# Minibinder variants against a RelE/StbE family toxin

The target is a type II toxin-antitoxin system mRNA interferase toxin of the RelE/StbE family, from the Patescibacteria group.

Target sequence: MIIDFHSKFRKNFKKRVAFNPALKQKFQQRTELFRENPKNPELHDHQLTGKKRSFRAFSVTGDIRVVYRIIDQELVRFYDIGSHNQVY

Starting binder: MLTEEERKERRRRKYQELILEFLEANSGILSEKNRERLRELIAQGPDFIEFLMFLAEIEDDDEWARLSVEYDKYRPRFIEIGNQ

Folding the sequences together gives this model.
């Protein structure tokens, strides 16, 4: 599995995550868990609903999550990162 | 037969080699500050997620955009390593 970052993800990662060393470390750890097994129960991976049903999300912290889409069998694209109210 | 830990270490080393190639090929696009940041990352033995975070944290939008185009050219090789 390879990951890339959409420009929206980059902007929000810089704004919401990059200045917080503990949160960056947690993001890195959780993204490695995701690469190993997206179905790891700690990630709370789930499909979004409604107009966002083509996207999925997994948890970085209790509130912070990554929104992503599966592009093909080998590529996942991260589209957004933030709190529940920011990304849903 | 390699263990899972040995496979992970082999992939990490291959990522490090490929990221070094990226630095050398794109020194003309990277600012001096970001060349130094990337050299430091390479010296620490980066994994793939650390490289992606390095790219995302590039402050200049035009520099990031140009490097994203170059990264897209490397994506098949990153995919190949990830499949090992």
């Amino acid at each position: 599995m390879i990951i890339d970052f959409h420009s929206k993800f980059r902007k929000n990662f810089k704004k919401r995550v990059a200045f917080n060393p503990a949160l960056k470390q947690k993001f890195q750890q959780r993204t490695e868990l995701f690469r190993e097994n997206p179905k790891n129960p700690e990630l709370h991976d789930h499909q979004l609903t409604g107009k966002k049903r083509s996207f999925r999300a997994f948890s970085v912290t209790g509130d912070i999550r990554v929104v992503y889409r599966i592009i093909d069998q080998e590529l996942v694209r991260f589209y957004d990162i933030g709190s529940h109210n920011q990304v849903y | 037969m390699l263990t899972e830990e040995e496979r992970k270490e082999r992939r990490r080393r291959k990522y490090q080699e490929l990221i070094l190639e990226f630095l050398e090929a794109n020194s003309g696009i990277l600012s001096e500050k970001n060349r130094e940041r990337l050299r430091e990352l390479i010296a620490q033995g980066p994994d793939f997620i650390e490289f992606l975070m390095f790219l995302a944290e590039i402050e200049d939008d035009d520099e990031w955009a140009r490097l994203s185009v170059e990264y897209d050219k490397y994506r098949p090789r990153f995919i190949e390593i990830g499949n090992q």

All structures and binding effects described here are computed predictions, not measurements.

## Round 1

If the starting binder is edited by Asp47→Phe and Glu57→Val, it is predicted to bind less strongly. Val57 still touches target Phe13 but gives up target Ala18 and a salt bridge to target Lys24. Phe47 gains packing on target Glu32, apparently too little to compensate. The start remains the working design.

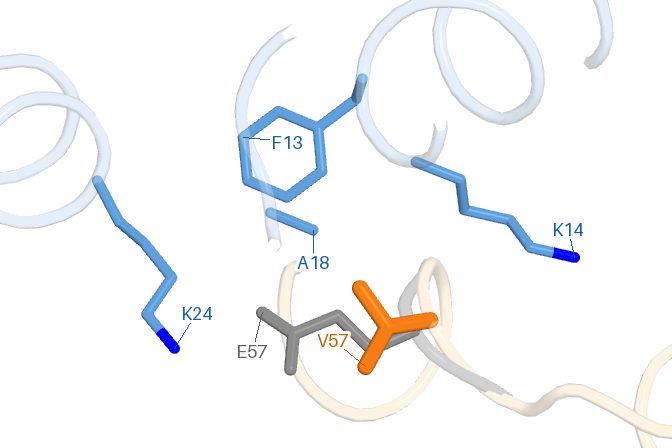
Glu57→Val, with the old side chain gray, the new one orange, and target Phe13, Lys14, Ala18 and Lys24 blue. Throughout, dashed lines are the polar contacts of just the one model drawn; the text counts only contacts that most of the models share.

## Round 2

The Asp47→Lys and Glu50→Met change is neutral for predicted binding. Lys47 lies against target Glu32, and Met50 meets target Gln28 as the glutamate does, suggesting that this contact needs no charge. Neither edit is kept.

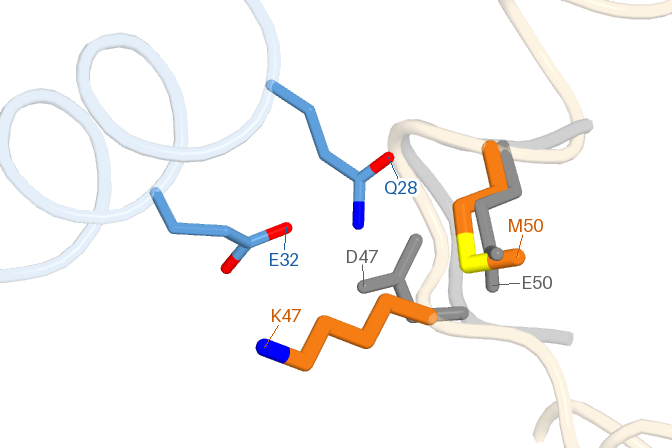
Asp47→Lys and Glu50→Met beside target Gln28 and Glu32.

## Round 3

The Met53→Ile and Trp64→Phe variant underperforms the working design in modelled binding. Ile53 keeps target Phe13, Phe27 and Gln28 but misses Lys24, while the smaller ring at 64 loses target Ser7. Binder Tyr71 also loses its hydrogen bond to the target Ile3 backbone. Either edit could be responsible, and both are dropped.

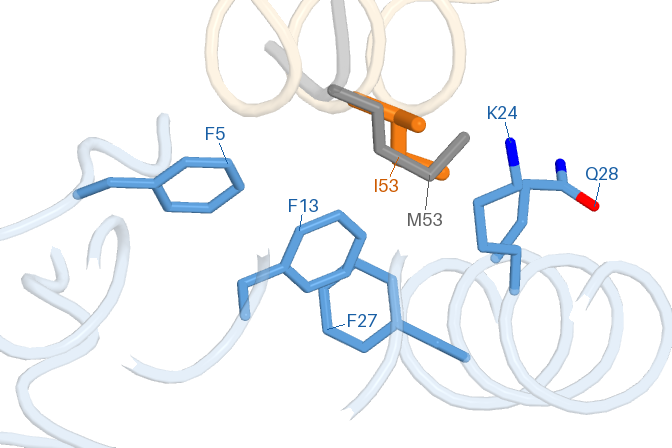
Met53→Ile among target Phe5, Phe13, Lys24, Phe27 and Gln28.

## Round 4

With Met53→Val and Arg75→Tyr, the binder is expected to bind far less strongly. The short valine loses target Phe27 and Gln28, and Tyr75 replaces a salt bridge to target Asp4 with a hydrogen bond. The binder shifts, and its Phe48 leaves target Ile2 and Arg35. The pair is discarded.

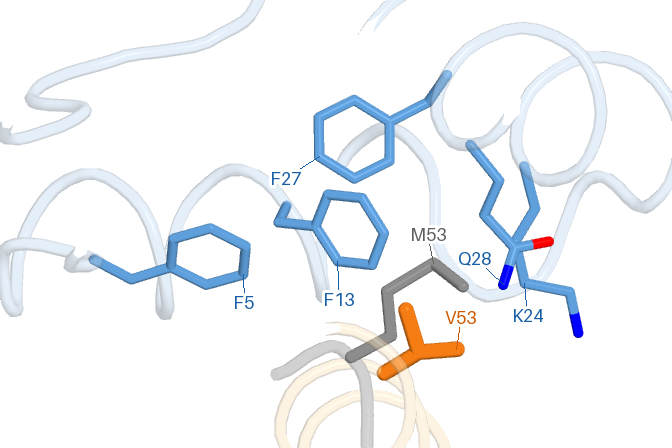
Met53→Val among target Phe5, Phe13, Lys24, Phe27 and Gln28.

## Round 5

The Met53→Ile and Ile79→Glu change helps predicted binding. Ile53 sits against target Phe13, Lys24 and Phe27, a largely nonpolar patch suited to its branched hydrocarbon. Glu79 hydrogen-bonds to the target Met1 backbone, which may offset its closeness to the negative target Glu74. Their separate effects are unresolved, and both enter the working design.

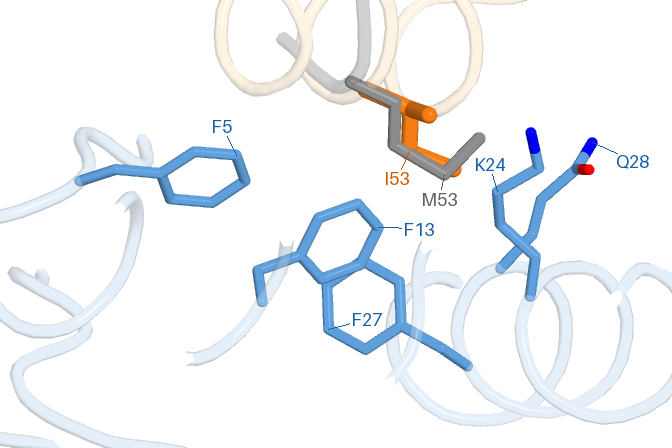
Met53→Ile with target Phe5, Phe13, Lys24, Phe27 and Gln28.

## Round 6

The Ile49→Leu and Leu52→Phe variant falls short of the working design in predicted binding. In a shifted pose, Phe52 reaches target Phe5, Phe9, Arg10 and Phe13, while Leu49 gains target Phe27 but loses Gln28 and Arg35. Binder residues 48, 50 and 56 also shed contacts, perhaps outweighing the added aromatic packing. Neither edit stays.

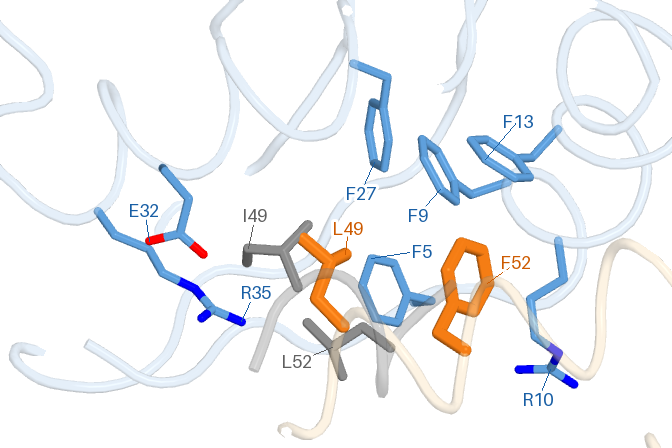
Ile49→Leu and Leu52→Phe near target Phe5, Phe9, Phe13, Phe27 and Arg35.

## Round 7

If the binder takes Ile49→Arg and Ala56→Ser, it is predicted to bind far less strongly. No reliable pose emerges, so the new contacts are unknown. In the working design, Ile49 touches target Arg35, which could repel an arginine, and Ala56 faces target Phe5 and Phe13, a poor setting for a hydroxyl. Both edits are dropped.

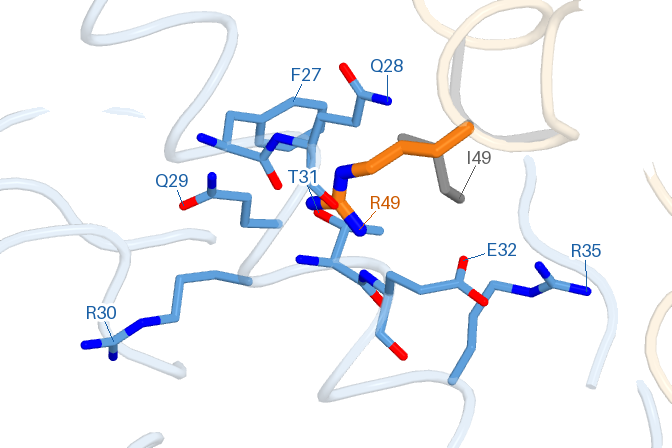
Ile49→Arg laid onto the working design's pose, near target Gln28, Thr31 and Arg35.

## Round 8

The Ser68→Asp, Glu79→Ile and Asn83→Arg change improves modelled binding. Two positions without steady contacts now form salt bridges: Asp68 with target Arg10, and Arg83 with target Asp72 and Glu74. Arg83 also rests on target Ile2, and the restored Ile79 meets target Asp4 and Leu75 as the binder repositions. Complementary charges plausibly explain the gain, and all three edits carry forward.

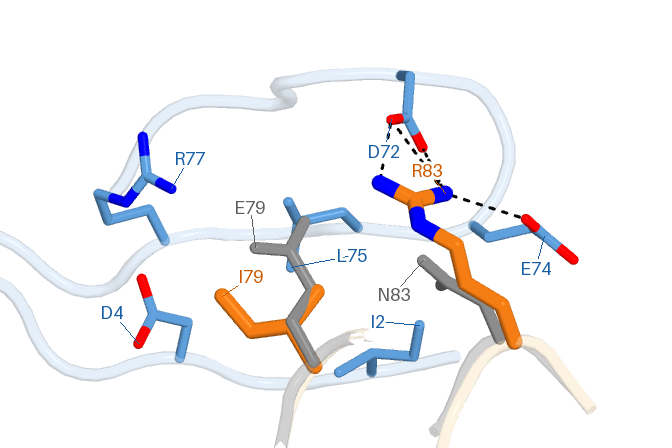
Glu79→Ile and Asn83→Arg near target Ile2, Asp4, Asp72, Glu74 and Leu75, with the old binder laid onto the new pose.

## Round 9

The Phe48→Ile, Asp68→Thr and Arg83→Gly variant falls far below the working design in computed binding. Thr68 and Gly83 have no stable target partners, and residue 48 moves from target Ile2 to Arg35 as the pose changes. The missing salt bridges are a likely cause, though no edit is isolated. None is kept.

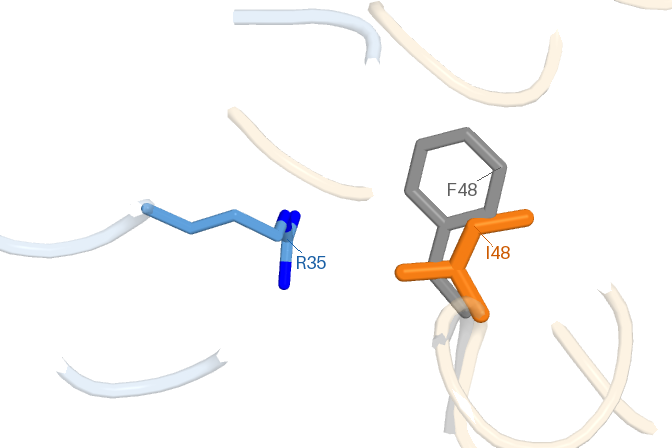
Phe48→Ile near target Arg35, with the old binder laid onto the new pose.

## Round 10

Edited by Asp47→Glu, Ile58→Val and Glu59→Tyr, the binder is expected to bind less strongly. Glu47 keeps its charge yet loses the salt bridge to target Arg35. The backbone hydrogen bond to target Lys14 passes from residue 58 to 59, which no longer touches target Phe19. These loop residues may simply fit less well, and the working design stands.

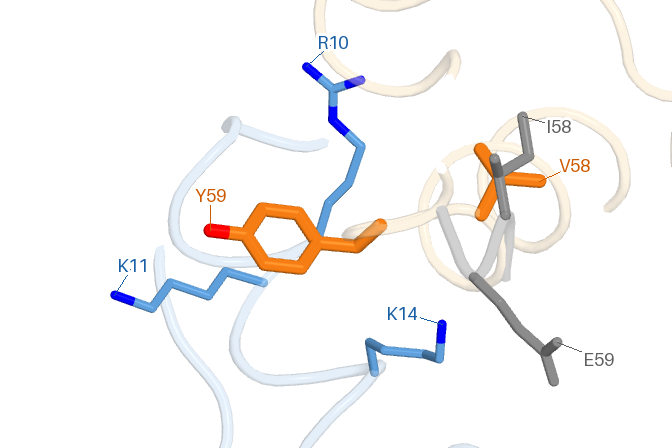
Ile58→Val and Glu59→Tyr near target Arg10, Lys11 and Lys14, with the old binder laid onto the new pose.

## Round 11

The Ile49→Val and Arg83→His change hurts predicted binding. The smaller Val49 only grazes target Phe5. His83 retains target Ile2 and hydrogen-bonds to target Glu74, but this shorter, mostly uncharged side chain forms neither of arginine's salt bridges, which probably contributes. Both edits are set aside.

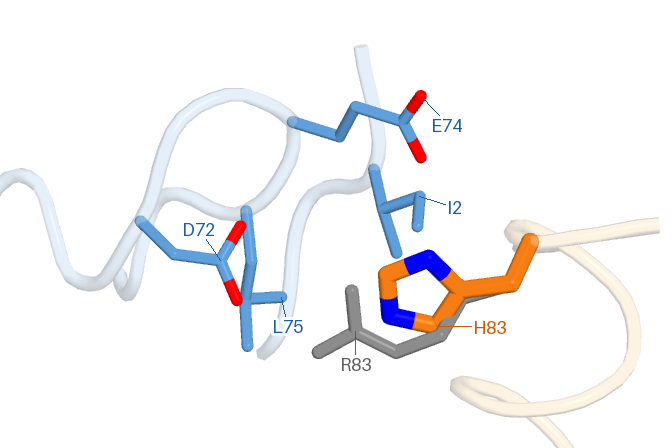
Arg83→His beside target Ile2, Asp72, Glu74 and Leu75.

## Round 12

The Arg75→Tyr and Arg83→Met variant trails the working design by a wide margin in modelled binding. Tyr75 hydrogen-bonds to target Asp4 and Arg77, while Met83 keeps only target Ile2. Neutral contacts seem unable to replace both arginines' salt bridges at once. The pair is rejected.

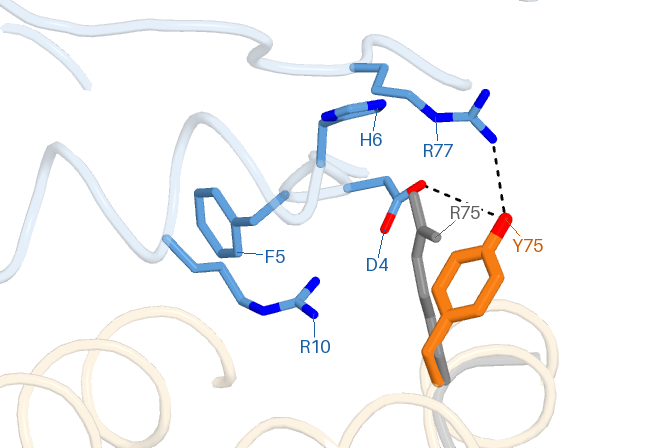
Arg75→Tyr beside target Asp4, Phe5, Arg10 and Arg77.

## Round 13

If the binder receives Phe48→Pro and Leu52→Phe, it is predicted to bind more strongly. Where Leu52 touches only target Phe5, the larger ring also reaches target Phe9, Arg10 and Phe13. Pro48 gives up target Ile2, but sits at the start of the binder's third helix, where proline is often well tolerated. The binder's Ala56 backbone gains a hydrogen bond to target Lys14. Both edits join the working design.

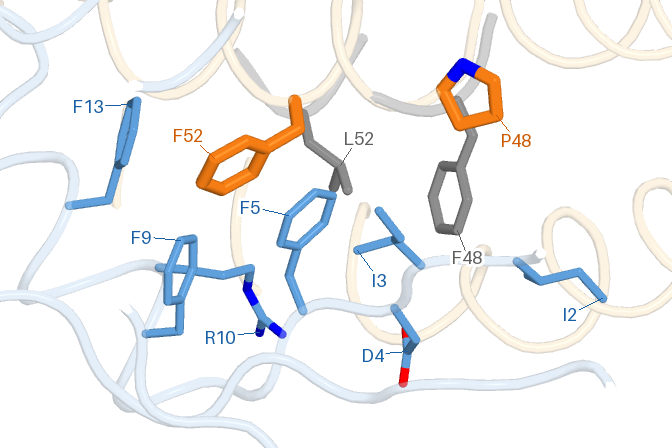
Phe48→Pro and Leu52→Phe with target Ile2, Phe5, Phe9, Arg10 and Phe13.

## Round 14

The Asp47→Asn and Phe52→Leu change leaves predicted binding about the same. Asn47 loses the salt bridge to target Arg35, and Leu52 holds target Phe5 and Phe13 but not Phe9 or Arg10. The contacts do not explain why this costs so little, and the result cautions against crediting Phe52 alone for round 13. Neither edit is adopted.

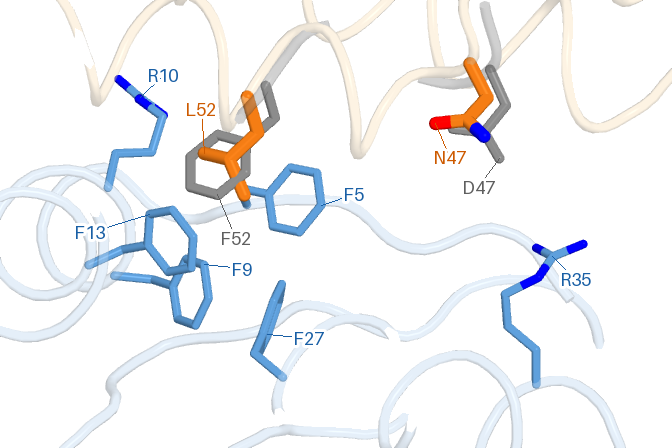
Asp47→Asn and Phe52→Leu near target Phe5, Phe9, Phe13 and Arg35.

## Round 15

The Ile49→Glu, Ile53→Val and Asp72→Asn variant parallels the working design in computed binding. Glu49 turns a glancing contact with target Arg35 into a salt bridge. Val53 only brushes target Phe13, Lys24 and Gln28, and binder residue 72 trades its salt bridge with target Arg10 for a hydrogen bond. Gains and losses may cancel, and the working design is unchanged.

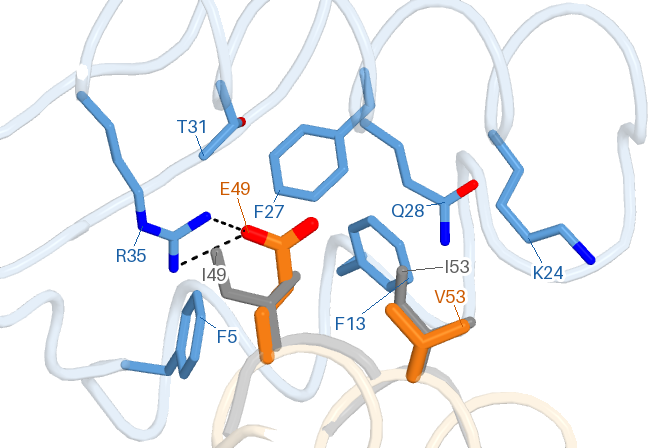
Ile49→Glu and Ile53→Val near target Phe5, Phe13, Lys24, Gln28 and Arg35.

## Round 16

With Lys14→Arg, Asp72→Asn and Arg75→Met, the binder is expected to bind about as strongly. Binder residue 14 makes no lasting target contact in either form. Asn72 loses the salt bridge to target Arg10, and Met75 the one to target Asp4. Met75 still lies against that aspartate, however, and removes a positive charge near target Arg10 and Arg77, which may compensate. These edits are not kept.

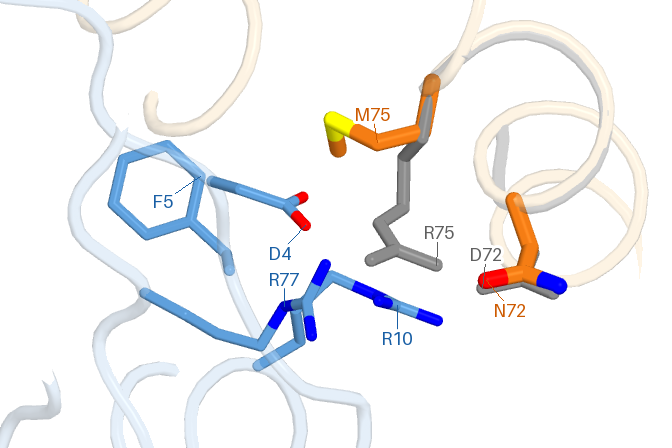
Asp72→Asn and Arg75→Met beside target Asp4, Phe5, Arg10 and Arg77.

## The resulting design

The best design comes from round 13 and is predicted to bind far more strongly than the start. It carries Phe48→Pro, Leu52→Phe, Met53→Ile, Ser68→Asp and Asn83→Arg.

Final sequence: MLTEEERKERRRRKYQELILEFLEANSGILSEKNRERLRELIAQGPDPIEFFIFLAEIEDDDEWARLDVEYDKYRPRFIEIGRQ

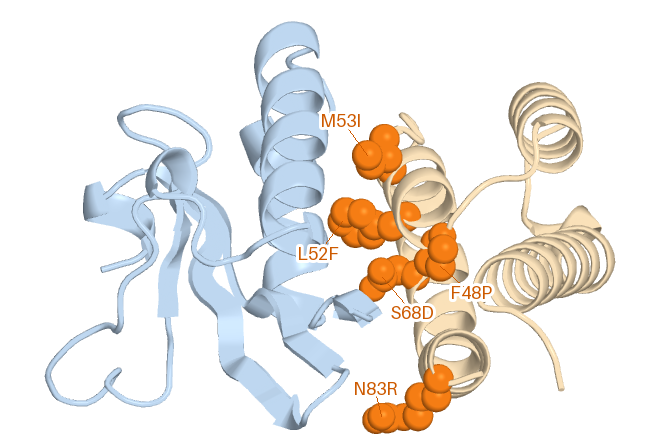
The final complex, with the target pale blue, the binder pale orange, and side chains that differ from the start as orange spheres.

## What this target wants

The predictions favor a nonpolar face on the binder's third helix against the target's phenylalanines, especially Phe5 and Phe13. That means phenylalanine or leucine at 52, isoleucine at 53 and a small alanine at 56, with proline at 48 opening the helix. Alongside, binder Glu57 pairs with target Lys24, and the neighboring backbone hydrogen-bonds to target Lys14.

On the fourth helix, they favor complementary charges: aspartate at 68 for target Arg10, and arginine at 83 for target Asp72 and Glu74. Every variant that replaces Arg83 fares worse, whereas the salt bridges from binder positions 47, 72 and 75 are dispensable in some combinations.

Because edits always come in groups, single-position preferences remain inferences. With that limit, the predictions advise against uncharged residues at 83, tyrosine at 75, valine at 57, and arginine at 49 combined with serine at 56.